The target is a cysteine peptidase family C39 domain-containing protein from Gammaproteobacteria.

Target sequence: MKQLTLTGCGAACGEMLLRDRYIFVTQNVIGTELTSMTSLANKLNKFDVGWEGNAVSESSLYALSNTGSWGAMIWDSGSKVGHWVLVKGVDDAGNVIIYDPYQGSRYLMTEQEFKEVWNGHSVYKP

Starting minibinder sequence: MTFYRRVGEWSAEIRIRPVGEYRRARVRARRGAEERRYTFITFSEDVEDDEAFADMVVRELREILQ

Modelled complex:
Amino acid sequence: MKQLTLTGCGAACGEMLLRDRYIFVTQNVIGTELTSMTSLANKLNKFDVGWEGNAVSESSLYALSNTGSWGAMIWDSGSKVGHWVLVKGVDDAGNVIIYDPYQGSRYLMTEQEFKEVWNGHSVYKP
Amino acid sequence: MTFYRRVGEWSAEIRIRPVGEYRRARVRARRGAEERRYTFITFSEDVEDDEAFADMVVRELREILQ
């Protein structure tokens, strides 16, 4: 399992979040800098008002998923470096729907699996 | 500046305004009674003028609409 960094995945997550809200930015508008939850939210706010970047408790999963798609920082197995993914929401079976900018993959996690890897750092638009 | 373009069955109104270092295009696309709205943002220096940006927007709309 490859270790992931914050730099490329944060910008890609940001682009996907704006795209889900029908805001299309051209290449490099968001940039490629290392992105914390605060810096990612600040970048998004330049183009769409209302984004927040906060560390939240795992009990916030459904509340955040009801705001639309949001960004979550998850830990890779065997890594101490977080990775930004887009959460599309939670399906009717309780699976967390993930769009992962790494390799452009899409996958499901159970709530339990997600809560085990999510470090609470989140970017969302209430 | 405002441009009108046809994209397939859709009629698109593309309003472009400068916003700081960016150009922002607000799109209203209509097909019959259906309306969709989009926003496109680019660095002003990356396009020659508003019409060049509108052409870029139309290319993206061809993939987005339908």

All structures and all gains or losses in binding described here are computed predictions, with no measurement to confirm them.

## Step 1: F40Q/F43W

Both swaps fall on the binder's fourth strand, where F40 rests against target F24 and F43 against target V29. The pair is predicted to weaken binding greatly, and the starting sequence remains the working design. The variant cannot be placed reliably on the target. Glutamine may be too polar beside F24, or tryptophan too bulky beside V29.

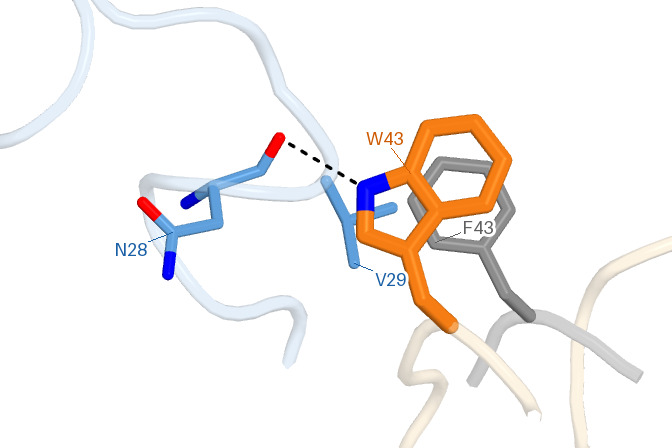
Binder swap F43W near target N28 and V29, with the old side chain gray, the new one orange and target residues blue. Here and below, any dashes link polar atoms that lie close in one sampled model; some don't hold up in repeat predictions, and the text doesn't count them.

## Step 2: I41D/F43L/M56L

Binder I41 makes backbone hydrogen bonds with target F24 and T26, while its side chain meets V25 and F47. F43 touches target V29, and M56, on the binder's helix, only grazes target T26. The modelled interface deteriorates badly, with no dependable binding mode, so the swaps are dropped. Aspartate is the chief suspect, since it brings charge to a hydrophobic patch and favors strands poorly.

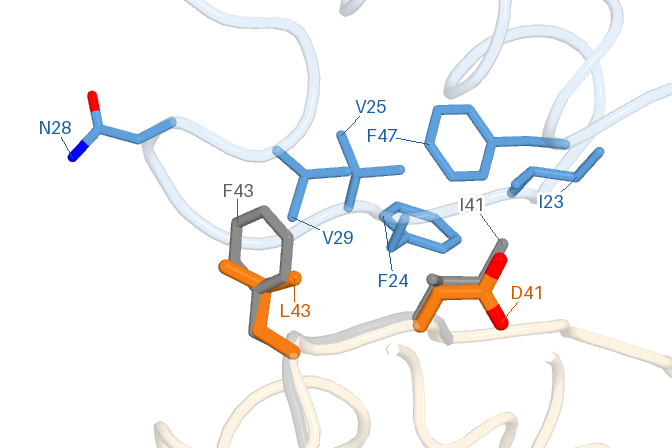
I41D/F43L overlaid on the working design's pose, with target I23, F24, V25, N28, V29 and F47.

## Step 3: Y22L/F40Q

Binder Y22, on the third strand, lies against target V29 and F47, and binder F40 covers target F24. This variant is a poorer predicted binder and is set aside. Its position on the target is uncertain. Both swaps remove an aromatic ring from a nonpolar contact, and either loss could be responsible.

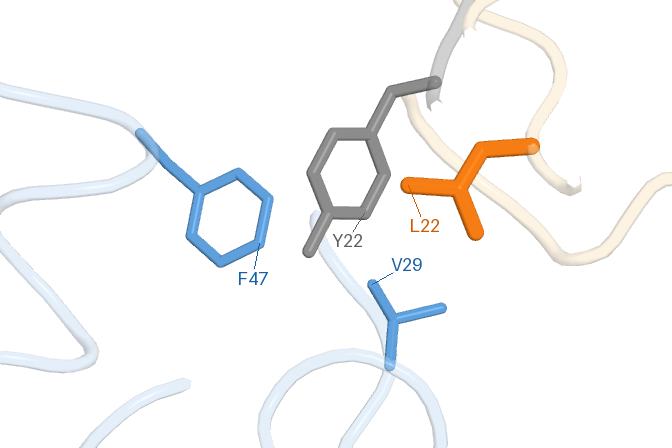
Y22L shown with target V29 and F47.

## Step 4: R37E/Y38H/F43Y

Along the binder's fourth strand, R37 brushes target Y22, Y38 contacts target Y22 and F24, and F43 meets target V29. Together the swaps are expected to hurt considerably, and none is kept. No trustworthy complex emerges. Histidine offers less surface to the target's aromatic rings, though the charge reversal or the added hydroxyl could also matter.

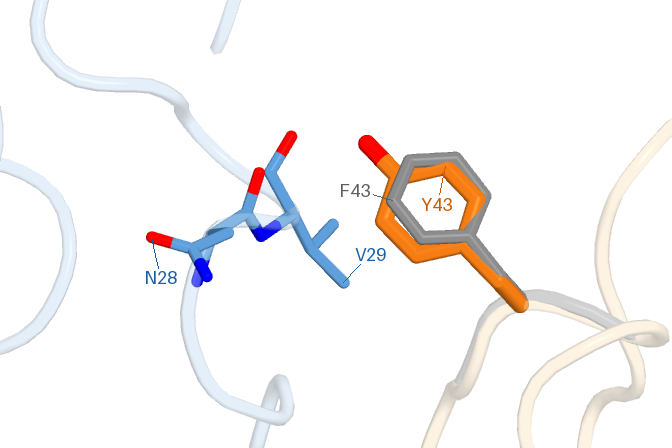
F43Y superposed on the working design's pose, beside target N28 and V29.

## Step 5: I41L/T42W/I64Y

Binder I41 pairs with the target's strand and touches V25 and F47. T42 hydrogen-bonds to target T26, and the helix residue I64 leans on target F24. The variant is predicted to bind far more weakly and is discarded. With no settled pose, the cause is open: tryptophan lacks threonine's hydroxyl, both new rings need room, and the strand loses the beta-branching that tends to keep it extended.

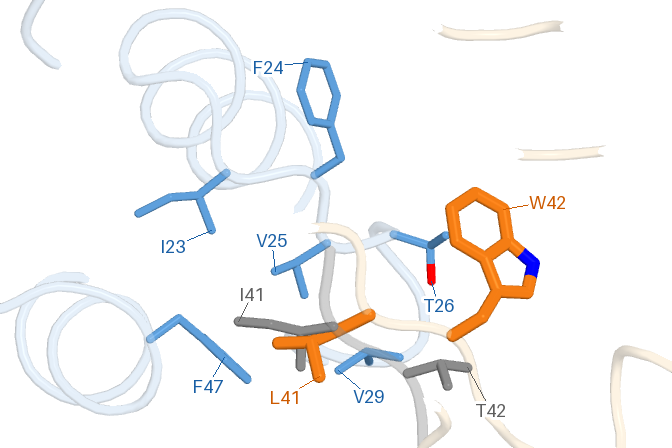
I41L/T42W with target I23, F24, V25, T26, V29 and F47.

## Step 6: T39R/F40I/I41D

These binder residues form the middle of the strand pairing. T39 bonds through its backbone to target Y22 and F24 and touches I23, F40 meets target F24, and I41 reaches target V25 and F47. Predicted binding weakens sharply, so the working design stands. The variant finds no convincing placement. Charges at 39 and 41 would face a largely nonpolar surface, which could mask any effect of F40I.

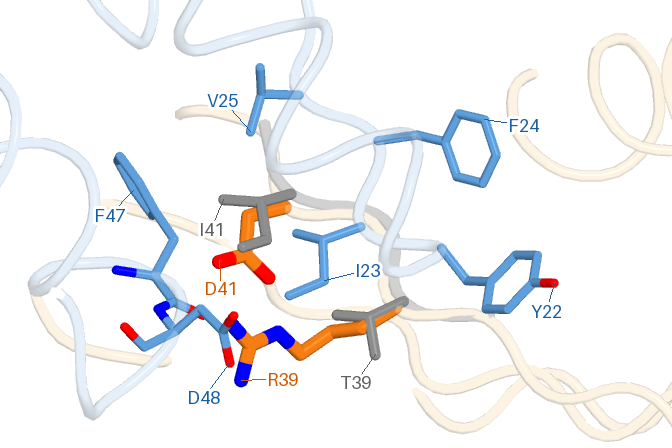
I41D/T39R laid over the working design's pose, with target Y22, I23, F24, V25, F47 and D48.

## Step 7: T39I/I41Y

Binder T39 and I41 point to the same side of their strand, the first toward target I23 and the second toward target V25 and F47. The modelled interface improves, and this variant becomes the working design.

I39 keeps threonine's backbone bonds and its contact with I23. Y41 touches target I23 as well as V25 and F47, retaining the backbone bond to F24 but losing the one to T26. Isoleucine is a greasier partner for I23, and the tyrosine ring spans more of the patch. Either or both may explain the gain.

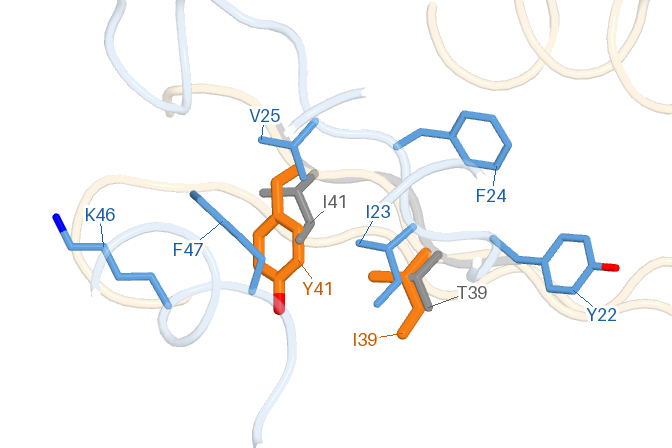
I41Y/T39I among target Y22, I23, F24, V25, K46 and F47.

## Step 8: Y38K

Binder Y38 sits against the rings of target Y22 and F24. Lysine here is predicted to weaken binding severely and is not adopted. The complex can no longer be modelled with confidence. This lone swap suggests that a flexible, charged chain cannot replace tyrosine's broad face, consistent with step 4, where a smaller, more polar ring occupied the position.

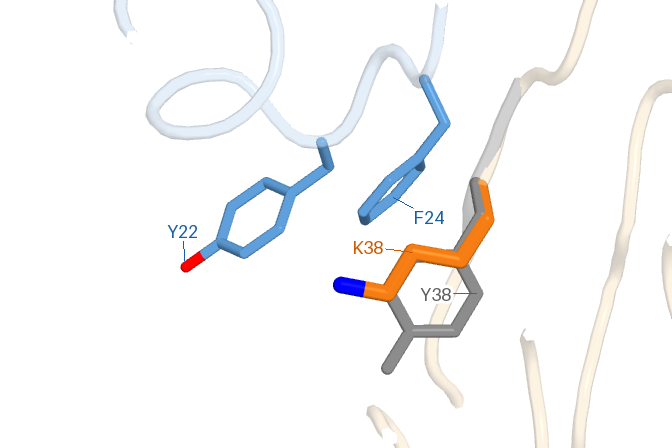
Y38K overlaid on the working design's pose, next to target Y22 and F24.

## Step 9: I39L/F43E

Binder I39 touches target I23 within the strand pairing, and F43 contacts target V29. The result is a much poorer predicted binder, and both swaps are abandoned. Its docking is unresolved. Glutamate is an unlikely partner for valine, and leucine lacks the beta-branching shared by threonine and isoleucine, so both are plausible causes.

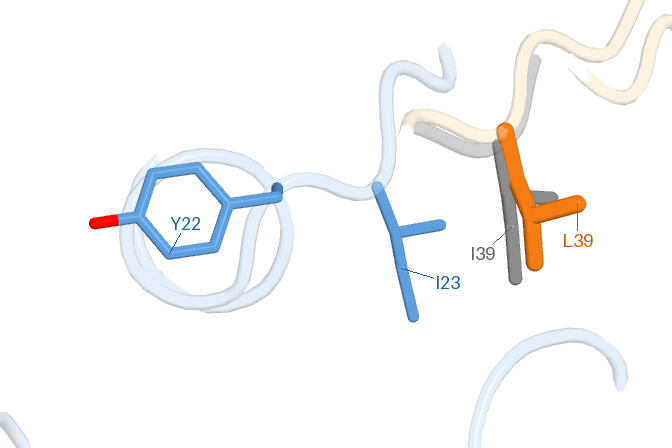
I39L beside target Y22 and I23.

## Step 10: Y22M

The ring of binder Y22 contacts target V29 and F47. Replacing it with methionine is expected to hurt a great deal, and tyrosine stays. No reliable pose remains. Methionine is nonpolar, like the leucine of step 3, so hydrophobicity alone seems insufficient here. Tyrosine's rigid shape or its hydroxyl may be needed.

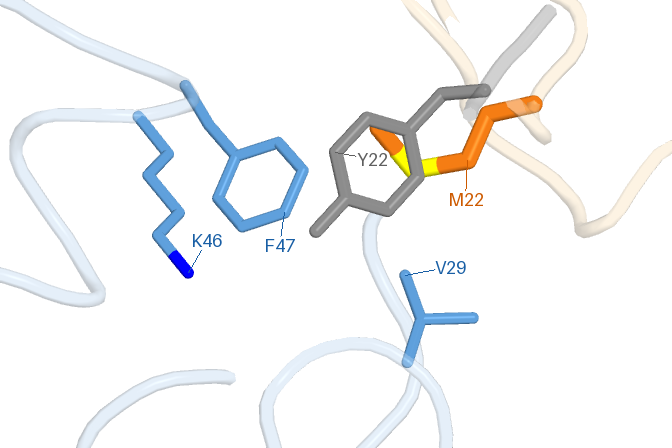
Y22M with target V29, K46 and F47.

## Step 11: F40Y/F43Y

Each swap adds a hydroxyl to a binder ring: F40 lies against target F24, and F43 against target V29. The modelled interface deteriorates markedly, and the pair is rejected. The prediction gives no clear arrangement of the chains. A hydroxyl buried without a hydrogen-bond partner is costly, which might apply at either site.

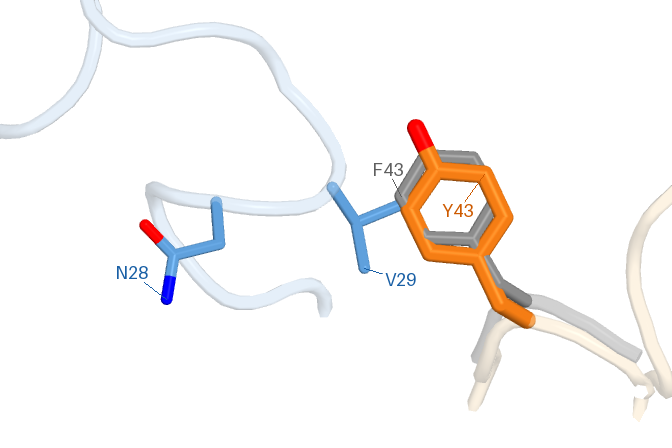
F43Y near target N28 and V29.

## Step 12: I39T/I64H

The first swap returns binder I39, which touches target I23, to threonine. The second changes I64, the helix residue against target F24. This variant is predicted to bind more weakly and is not carried forward.

T39 preserves the backbone bonds and the I23 contact. H64 still meets F24 and adds a hydrogen bond to target R19. Both positions become more polar, and the new bond apparently fails to repay the poorer hydrophobic match.

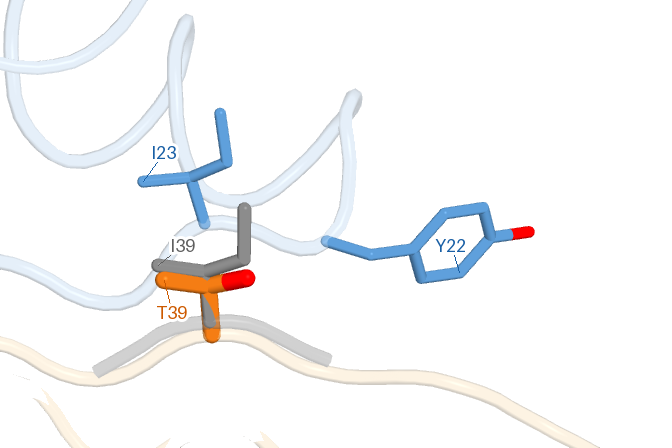
I39T alongside target Y22 and I23.

## Step 13: I64D

Here binder I64 changes alone, at its contact with target F24. Aspartate is predicted to weaken binding, so isoleucine is retained. D64 still touches F24, and binder E60 gains a salt bridge with target R19. A carboxylate against a phenyl ring probably costs more than that bridge returns. As in step 12, an added polar interaction does not guarantee a gain.

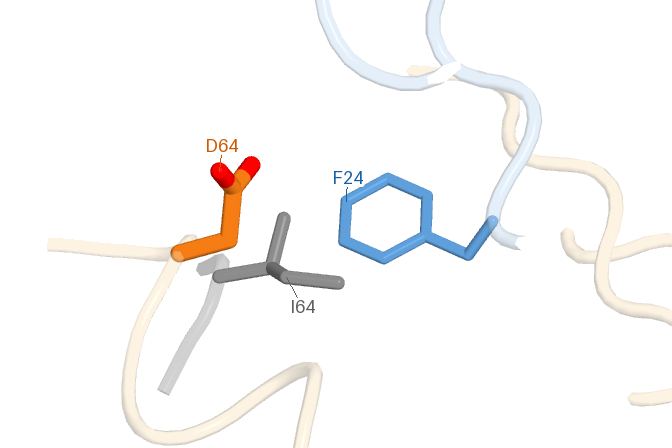
I64D next to target F24.

## Step 14: F40Y/T42F

Binder F40 contacts target F24, while T42 in the current working design only skims target V29. The pair is expected to hurt substantially and is left behind. There is no credible pose to inspect. F40Y is shared with step 11, which raises suspicion of its hydroxyl, but a large ring at 42 recalls step 5 and could crowd the strand pairing.

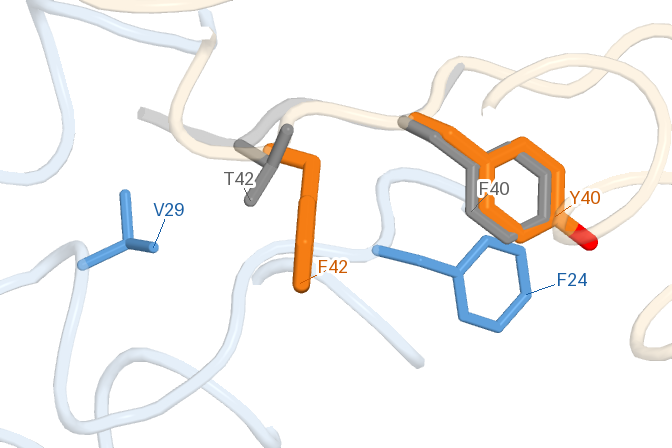
F40Y/T42F with target F24 and V29.

## Step 15: Y22W/I64L

Binder Y22 rests on target V29 and F47, and binder I64 on target F24. The variant is a far poorer predicted binder, leaving the working design unchanged. Its binding mode is undetermined. Tryptophan may be too large for the space tyrosine fills, although the subtler change of shape at 64 cannot be excluded.

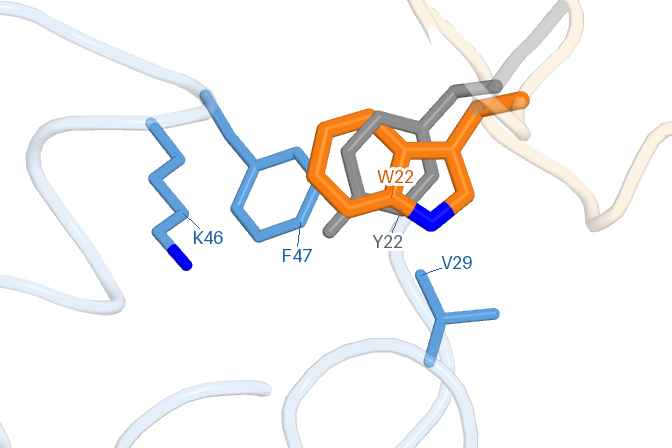
Y22W near target V29, K46 and F47.

## Step 16: E45S

Binder E45 lies in a loop after the fourth strand and has no persistent contact with the target. Serine is predicted to strengthen binding and joins the working design. S45 makes no lasting contact either, so the contacts do not explain the gain. An indirect effect on loop shape or charge is possible.

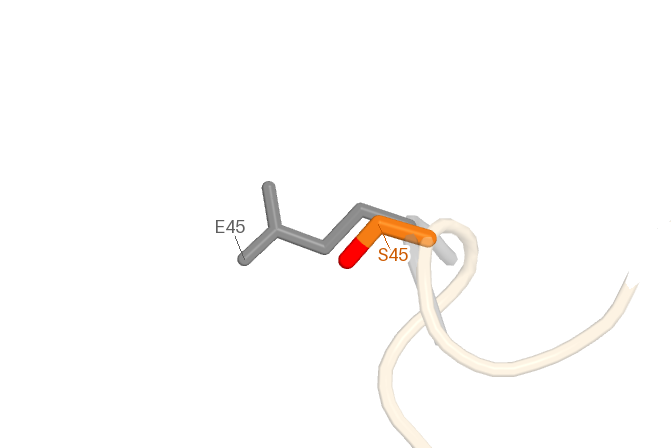
E45S, with no target residue near enough to be drawn.

## Step 17: F40I/F43L/E60M

Binder F40 touches target F24 and F43 touches target V29, while E60, on the helix, has no stable target partner. The variant is predicted to bind more tightly and takes over as the working design.

I40 keeps the F24 contact, L43 meets target N28 as well as V29, and M60 reaches target T26. Binder Y41 loses touch with V25 but regains its backbone bond to T26, and binder T42 again rests against T26 and hydrogen-bonds to it.

Smaller side chains may let the strand settle closer while methionine adds nonpolar cover, but no swap can be credited alone. F43L and F40I appeared in steps 2 and 6, each with I41D, which strengthens the case against that aspartate.

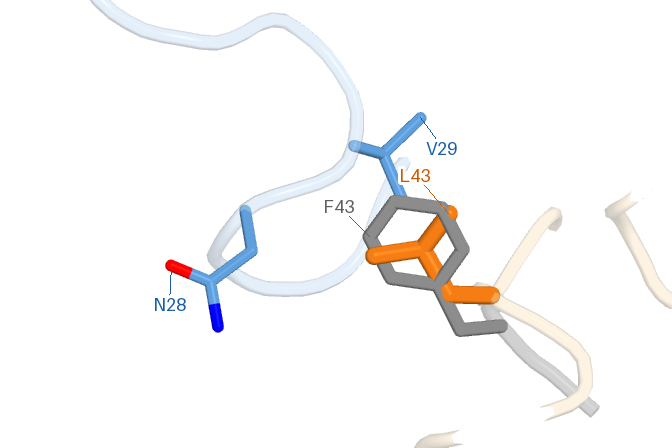
F43L beside target N28 and V29.

## Step 18: Y38H/L43R/I64T

Binder Y38 contacts target Y22 and F24, L43 contacts target N28 and V29, and I64 contacts target F24. The modelled interface deteriorates steeply, and the swaps are not retained. The binder has no well-defined position. Every swap makes a contact residue more polar, so the loss may be shared among them.

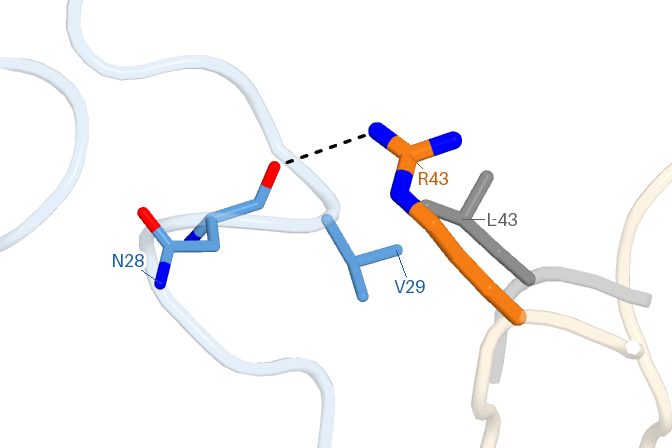
L43R with target N28 and V29.

## Step 19: Y22F/Y38H/Y41L

These swaps replace binder tyrosines: Y22 against target V29 and F47, Y38 against target Y22 and F24, and Y41 against target I23 and F47. They are predicted to weaken binding greatly, and the tyrosines stay. No pose is well supported. Lost ring surface at 38 or 41 is a plausible cause, so this step cannot show whether binder Y22 needs its hydroxyl.

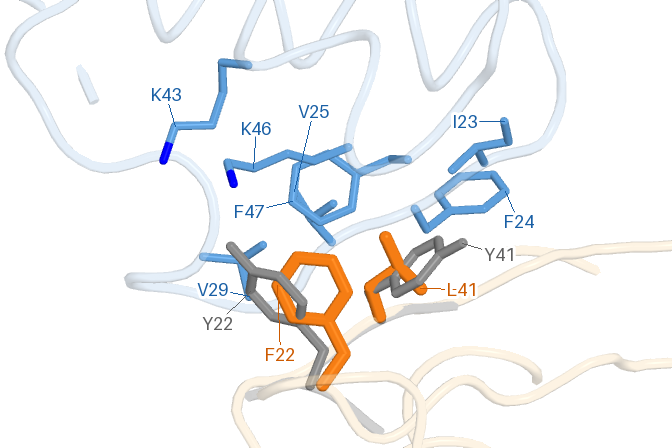
Y41L/Y22F superposed on the working design's pose, with target I23, F24, V25, V29, K43, K46 and F47.

## What the predictions favor

The best design overall comes from step 17 and carries T39I/F40I/I41Y/F43L/E45S/E60M. It is a much better predicted binder than the start, and its interface is modelled with confidence.

Final sequence: MTFYRRVGEWSAEIRIRPVGEYRRARVRARRGAEERRYIIYTLSSDVEDDEAFADMVVRMLREILQ

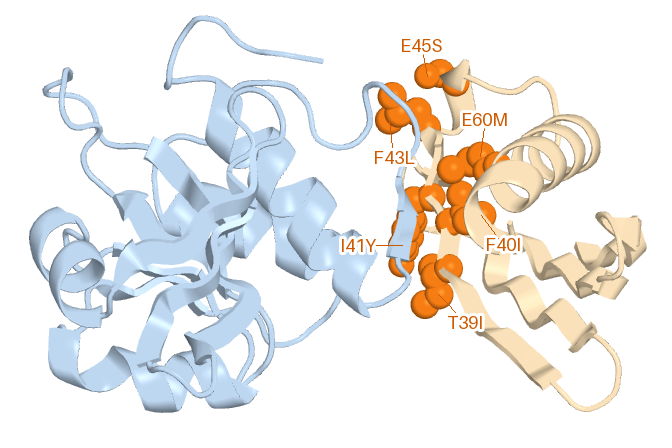
The whole final complex, with the target pale blue, the binder pale orange and side chains that differ from the start as orange spheres.

The predictions favor a binder strand whose positions 39 and 41 pair with the backbone of target Y22, F24 and T26. On one face, isoleucine at 39 and tyrosine at 41 cover target I23, with Y41 also reaching F47. Binder Y22 adjoins them against target V29 and F47, and leucine at 43 meets target N28 and V29.

On the other face, target F24 suits a surround of tyrosine at 38 and isoleucines at 40 and 64. Target T26 takes a hydrogen bond from the small binder T42 and contacts from the helix methionines M56 and M60. Serine is favored over glutamate at binder 45, outside the interface.

The clearest things to avoid, each tested alone, are methionine at binder 22, lysine at 38 and aspartate at 64. Combined swaps also argue, less directly, against charge at 39, 41 or 43, polar groups at 40, and large rings at 42. Above all, the predictions favor intact strand pairing and closely fitted nonpolar contacts, which should not be traded for a polar link to target R19.